# Binding an anti-sigma factor antagonist with a minibinder

The target was an anti-sigma factor antagonist from Rubrobacteraceae, possibly a single domain of it.

Target sequence: MDLHTAPKFQGAVERAAENESVGAVVVDLEEVAFMDSTALSSLMRSKDTLDQRGISLRLAAPSRAVERIFSVTGFQDYFDIFPSREAAIPA

Starting minibinder: SEPPGVEVEELPDGTVVIRIKSPGFNPPFPPDQFFYARELLERLKERLRTATDEEDRRIIIDLIRSYERSRRLAARAQQ

The predicted pose of the binder on its target:
Amino acid sequence: MDLHTAPKFQGAVERAAENESVGAVVVDLEEVAFMDSTALSSLMRSKDTLDQRGISLRLAAPSRAVERIFSVTGFQDYFDIFPSREAAIPA
Amino acid sequence: SEPPGVEVEELPDGTVVIRIKSPGFNPPFPPDQFFYARELLERLKERLRTATDEEDRRIIIDLIRSYERSRRLAARAQQ
Repeated sequence: MDLHTAPKFQGAVERAAENESVGAVVVDLEEVAFMDSTALSSLMRSKDTLDQRGISLRLAAPSRAVERIFSVTGFQDYFDIFPSREAAIPA
Repeated sequence: SEPPGVEVEELPDGTVVIRIKSPGFNPPFPPDQFFYARELLERLKERLRTATDEEDRRIIIDLIRSYERSRRLAARAQQ
């Protein structure tokens, strides 16, 4: 097994995907000031993994800079994006 | 030791909250994500073709360069 396993984010998504009682994964971006292409592709992979198990991926609290990245790339149409963690948690 | 890059909270309603604990969200580029990386690159190239705002163009160019850097790092890790 590769000891350079992806950062704890990917492992957390995979653990959530294996848990049958999980219906939603919220990625809280409140502390994130910038993103690169690795982050975007990891989010795309996470959405695909979770979709295969019927689990919704939700993104919460992006900063203005991160919102600009989603707008410029058109990813606001691909991801479910919410202004806060509270808004992203299913009712 | 270095704090982890995420915090995970499991809520009773079946929601898992993964909080990114770093101002930069830039996980490593694992090799098995090449399909997603290529789809992203094609989207970036298309958006760059039509973008006129200088800041938008800079953001797109920086993302393309980030992709190229991640590809080089992934290639070296497989040596």

Every structure and binding effect described here came from computation, and none was measured.

## The second strand and the loop after it

Design 1 carried Ile18Trp/Ile20Val/Ser22Ile/Asn26His, and predicted affinity decreased. In the binder's second strand, Trp18 kept isoleucine's contacts and added the target's Val27, but the shorter Val20 lost the target's Phe9 and Val27. A backbone hydrogen bond to the target's Ala24 also vanished, so the strand may have fitted less snugly.

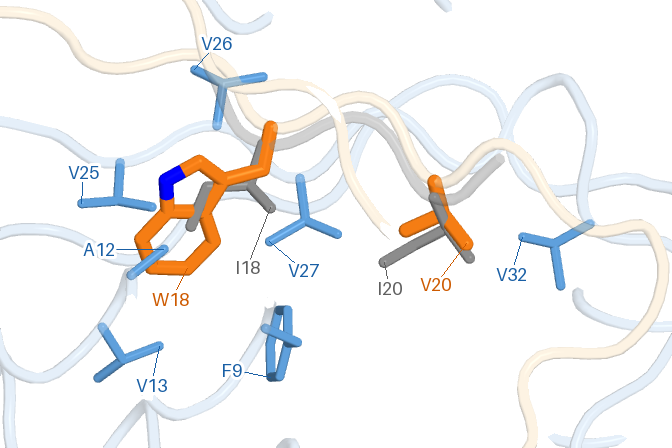
Ile18Trp and Ile20Val near the target's Phe9, Val25 and Val27, with old side chains gray, new ones orange and target residues blue. The close-ups each come from a single predicted structure, whose polar contacts are dashed; the text counts only contacts that most of the models share.

Design 2, Asn26Ser/Gln33Leu, was predicted to strengthen binding and became the parent. In the loop, Ser26 hydrogen-bonded to the target's Asp36, which asparagine had merely rested against. In the first helix, Leu33 kept glutamine's contact with the target's Arg45 and spread over Ser41 and Ser42, plausibly burying more surface.

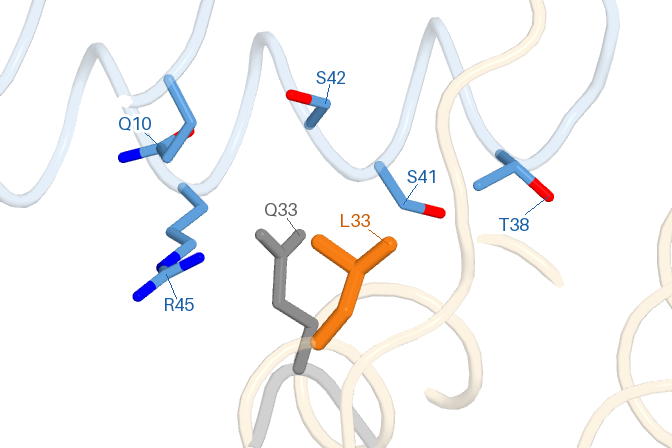
Gln33Leu beside the target's Ser41, Ser42 and Arg45.

## The helices and the strand's edge

With Pro27Asn/Leu40Val, design 3 was less likely to bind, by the model. Asn27 traded proline's packing against the target's Thr38 and Ala39 for hydrogen bonds to Thr38 and Ser42, while Val40 still met the target's Leu40 and Phe75. The binder's Arg43 and Ser70 lost hydrogen bonds, perhaps offsetting the new ones.

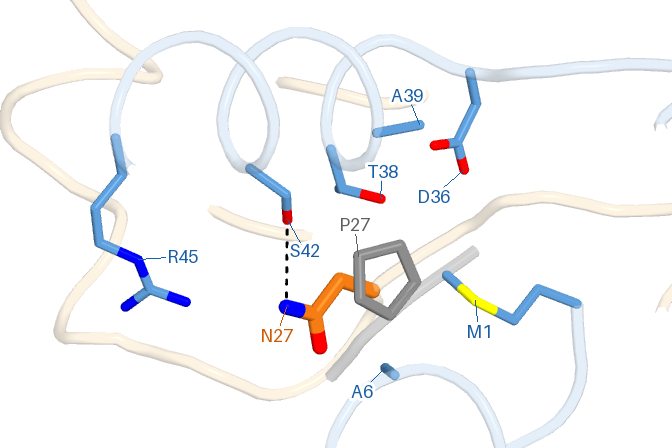
Pro27Asn near the target's Thr38, Ala39 and Ser42.

In design 4, Arg19Asn/Leu40Met, predicted affinity decreased sharply. Arg19 had reached from the strand to form salt bridges with the target's Asp28, Glu30 and Glu31, which short, neutral asparagine could not do. That seems the likelier cause, although Met40 also gave up the target's Ser37.

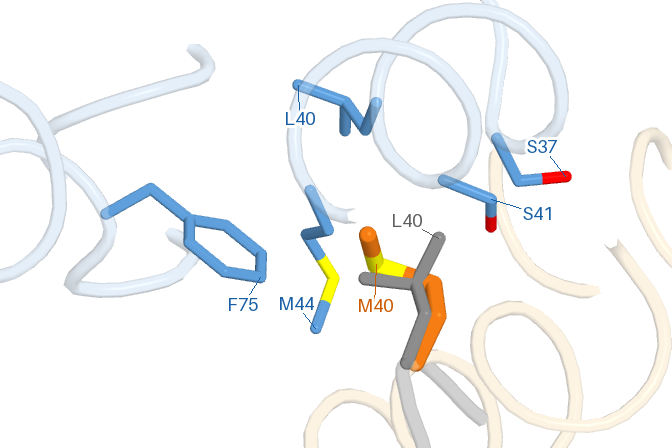
Leu40Met among the target's Ser37, Leu40 and Phe75.

Design 5, Glu10Met/Asp56Leu, was predicted to be strongly deleterious, and the model could not place it reliably. Glu10 had only grazed the target, but Asp56, in the second helix, had paired with the target's Arg68. Removing that charge was a plausible cause.

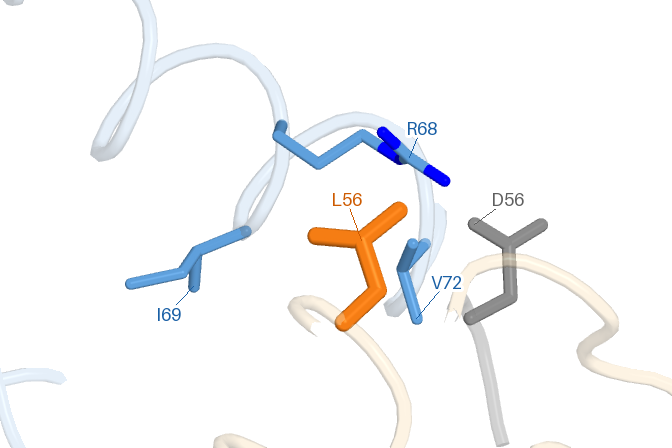
Asp56Leu near the target's Arg68 and Val72, with the variant laid onto the parent's pose.

Design 6 brought Ile18Asn/Ser70Thr and was predicted to weaken binding. Thr70 preserved the hydrogen bond to the target's Thr38. Asn18 kept its backbone pairing but lost isoleucine's contacts with the target's Phe9, Ala12, Val13 and Val25, suggesting that this greasy patch needed a nonpolar partner.

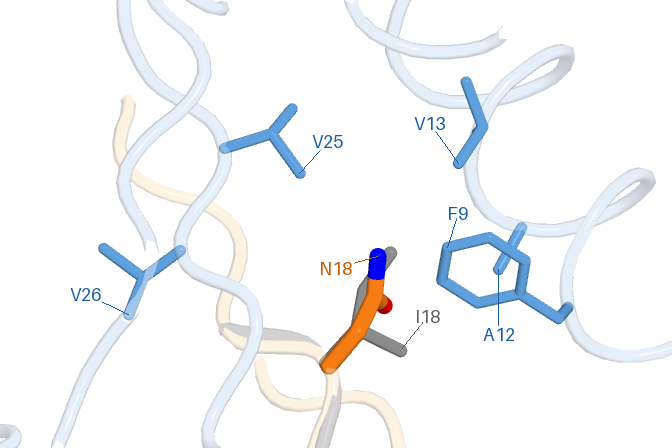
Ile18Asn facing the target's Phe9, Ala12, Val13 and Val25.

## The loops and the outer strand contacts

Glu10Ile/Lys21Arg/Ser22Leu/Arg43Gln, design 7, was predicted to diminish binding greatly. Arg21 retained the salt bridge to the target's Glu31, and positions 10 and 22 stayed peripheral. Gln43, however, lost arginine's hydrogen bond to the target's Thr73 backbone and its contact with Phe75. Some strand contacts went too, so the cost may have been shared.

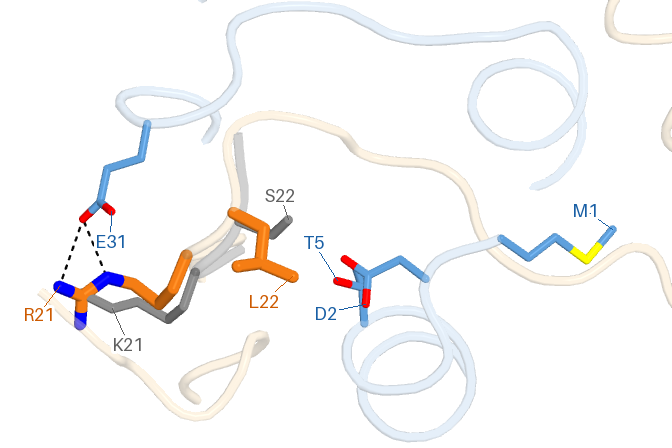
Ser22Leu and Lys21Arg near the target's Asp2, Thr5 and Glu31.

For design 8, Lys21Val/Gly24Thr, predicted affinity increased, making it the new parent. Val21 gave up the salt bridge to the target's Glu31, Thr24 only brushed the target's Phe34, and the binder's Arg19 lost its bridges to the target's Asp28 and Glu30. These contacts did not explain the gain, though branched residues might have stiffened the loop.

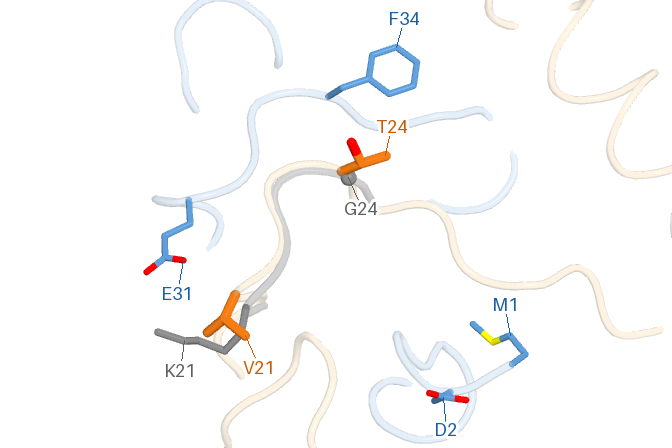
Lys21Val and Gly24Thr near the target's Glu31 and Phe34.

Design 9, Glu2Tyr/Phe29Leu, was predicted to be deleterious. Tyr2 found no stable partner, whereas glutamate had skimmed the target's Lys8. Leu29 still lay against the target's Thr38, while the binder's Leu33 slipped off the target's Ser41. Such small shifts left the cause unclear.

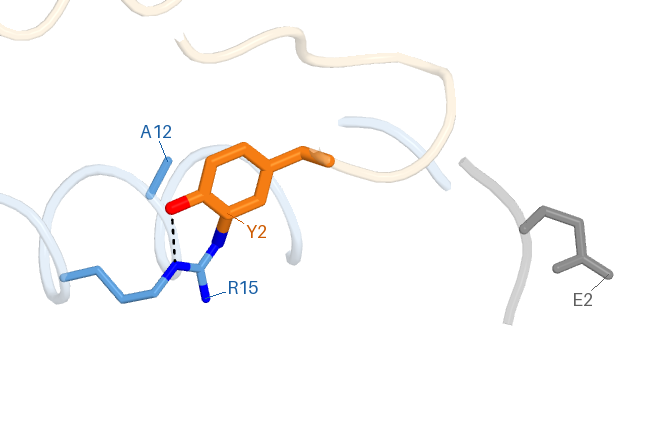
Glu2Tyr near the target's Ala12 and Arg15, with the parent laid onto the new pose.

Leu11Met/Thr15Phe left predicted affinity about the same in design 10, and the parent stayed. Phe15 extended beyond the target's Ala24 to Arg58, Ile89 and Pro90, while Met11 loosened leucine's hold on Ile89. The two effects may have cancelled.

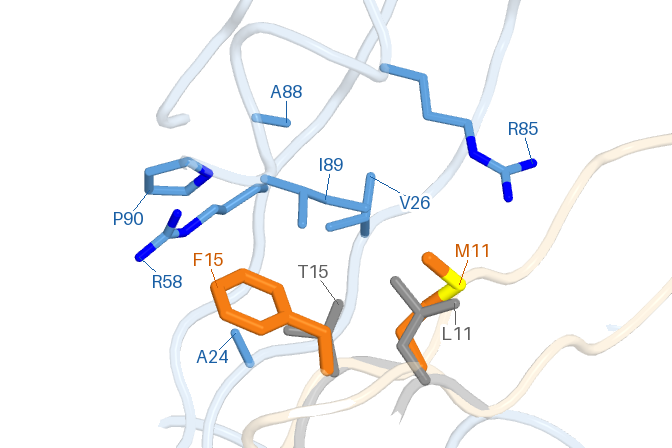
Thr15Phe and Leu11Met beside the target's Ala24, Arg58, Ile89 and Pro90.

## The amino terminus, the strands and the first helix

Design 11, Glu2Phe/Pro3Tyr/Gly5Pro/Asp32Ser, was predicted to boost binding and took over as parent. Tyr3 settled against the target's Lys8, which proline had hardly reached, while Phe2 and Pro5 made little contact. Ser32 surrendered a salt bridge to the target's Arg45, but the binder's Phe25 gained a backbone hydrogen bond to the target's Asp36. No single substitution could be credited.

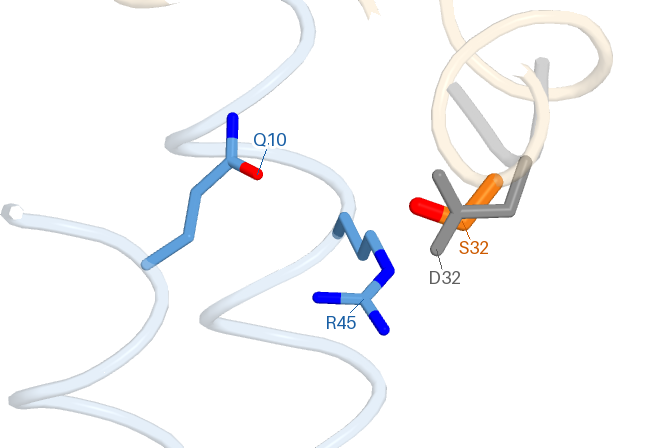
Asp32Ser near the target's Gln10 and Arg45.

With Glu9Thr/Thr15Ser/Val16Ala/Leu33Phe, design 12 was far less likely to bind, by the model. Thr9 lost the salt bridge to the target's Arg85, Ser15 drew back from its Ala24, and Ala16 no longer reached its Ala16. Phe33 added the target's Gln10, but trimming the strand side chains probably cost more.

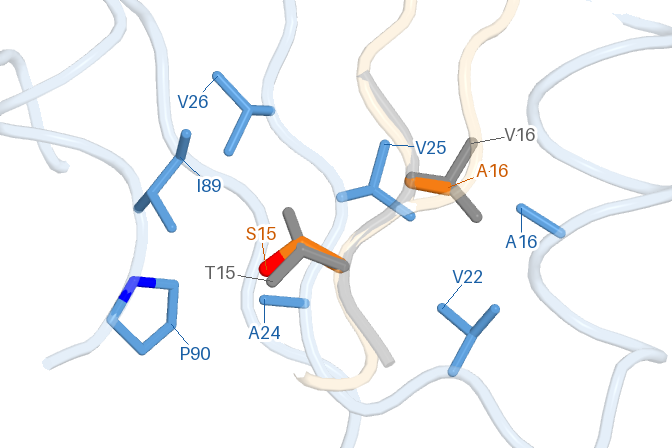
Val16Ala and Thr15Ser near the target's Ala16, Val22 and Ala24.

Design 13, Val6Lys/Pro23Arg, was predicted to be neutral and was not kept. Lys6 abandoned valine's contacts with the target's Pro7, Lys8 and Phe9. Arg23 preserved the backbone hydrogen bonds to the target's Ala33 and Phe34, which need no particular side chain, and its added packing against Ala33 may have compensated.

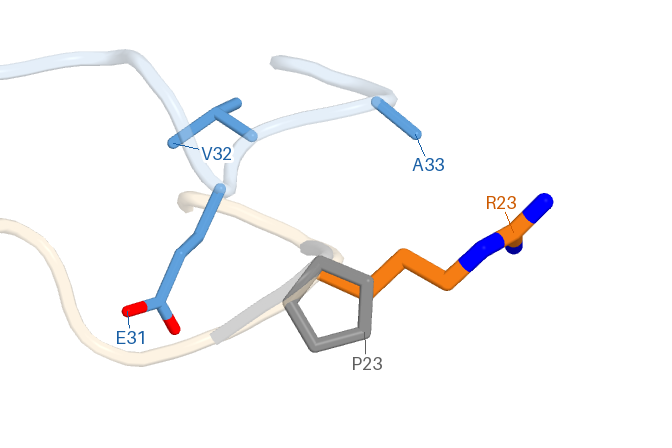
Pro23Arg beside the target's Glu31, Val32 and Ala33.

Design 14 combined Pro23Arg/Tyr36Pro, and predicted affinity decreased steeply. Arg23 again held its backbone bonds. Tyr36 had lain across the target's Ser41, Met44 and Arg45 and hydrogen-bonded to Asp48, and proline kept none of this. Since Arg23 had just been tolerated, suspicion fell on position 36.

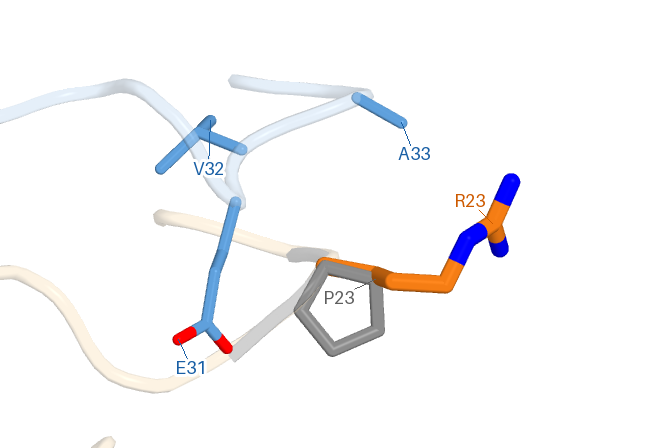
Pro23Arg near the target's Val32 and Ala33.

Pro4Ala/Tyr36Pro, design 15, was predicted to weaken binding severely. Position 4 was marginal before and after, and Pro36 only grazed the target's Met44 and Arg45. Proline removed the ring and hydroxyl, and may also have distorted the helix.

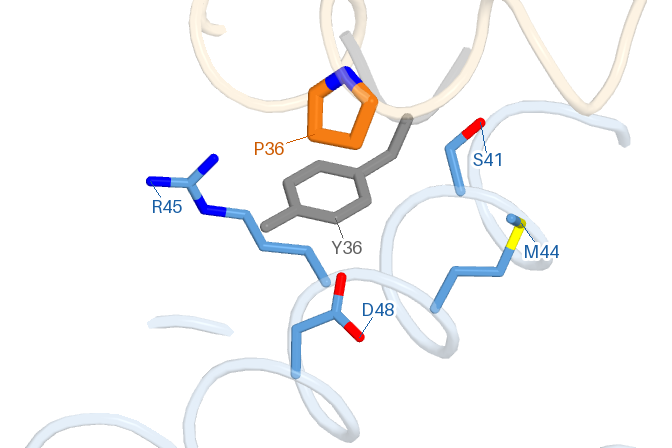
Tyr36Pro opposite the target's Ser41, Met44, Arg45 and Asp48.

Design 16, Tyr3Ile/Ser22Trp/Phe29Gly/Tyr36Leu, was predicted to be highly deleterious. Ile3 left the target's Lys8, Gly29 lost its Thr38, and Trp22 gained nothing. Leucine suits a helix, yet Leu36 scarcely reached the target's Ser41. This suggested that the tyrosine itself mattered, though the other substitutions clouded the comparison.

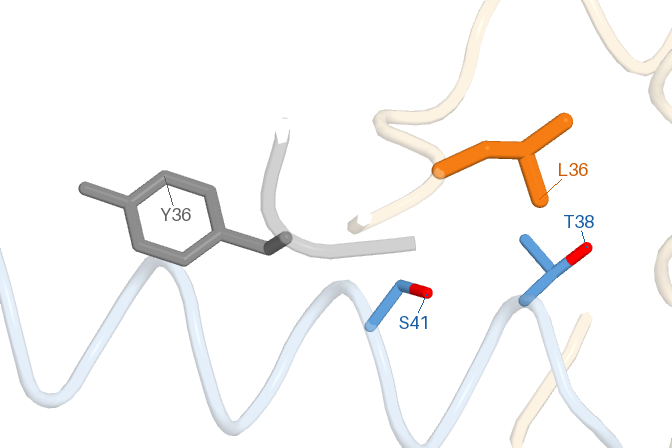
Tyr36Leu near the target's Thr38 and Ser41, with the parent laid onto the new pose.

## Across the interface

Design 17, Tyr3His/Glu9Gln/Ser26Asn/Ile59Val, left predicted affinity essentially unchanged, so the parent stood. His3 still met the target's Lys8, Gln9 hydrogen-bonded to its Arg85 in place of the salt bridge, and Val59 exchanged its Arg68 for Ile69 while keeping Val72. Asn26 lost the hydrogen bond to the target's Asp36, hinting that Leu33 had mattered more in design 2.

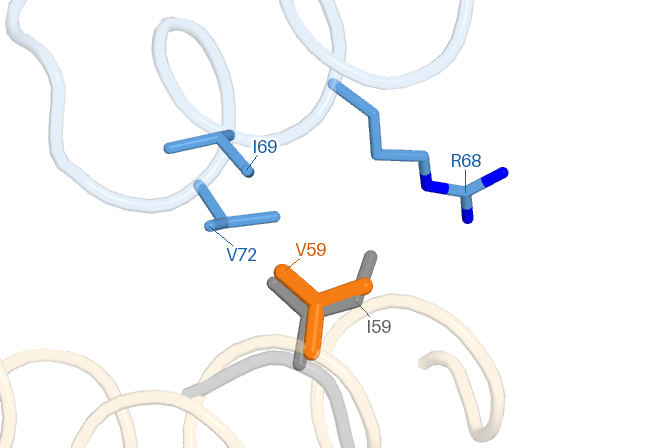
Ile59Val beside the target's Arg68, Ile69 and Val72.

## What the predictions favored

The best was design 11, which carried Glu2Phe/Pro3Tyr/Gly5Pro/Lys21Val/Gly24Thr/Asn26Ser/Asp32Ser/Gln33Leu. It had a confidently modelled interface and far higher predicted affinity than the start.

Final sequence: SFYPPVEVEELPDGTVVIRIVSPTFSPPFPPSLFFYARELLERLKERLRTATDEEDRRIIIDLIRSYERSRRLAARAQQ

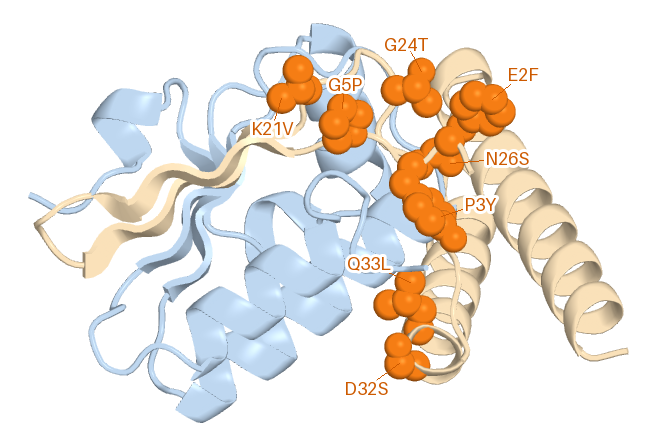
The final complex, with the target pale blue, the binder pale orange and side chains that differ from the start as orange spheres.

The predictions favored a binder strand paired with the target's backbone from Ala24 to Asp28, with aliphatic side chains at binder positions 16, 18 and 20. The binder's Phe25, never varied, covered the neighboring nonpolar surface around the target's Phe9, Met35 and Leu43.

In the first helix, they favored the binder's Leu33 and Tyr36 across the target's Ser41 to Asp48, with Leu40 and Arg43 against the target's Phe75. The charges that appeared worth keeping were the binder's Arg19, facing the target's Glu31, and Asp56, facing its Arg68. Salt bridges from binder positions 9, 21 and 32 could be given up.

Because substitutions always came in groups, these assignments remained inferences. The predictions argued against polar or bulky replacements for the binder's Ile18, shrinking its strand side chains, neutralizing Arg19, Arg43 or Asp56, and, most consistently, replacing Tyr36.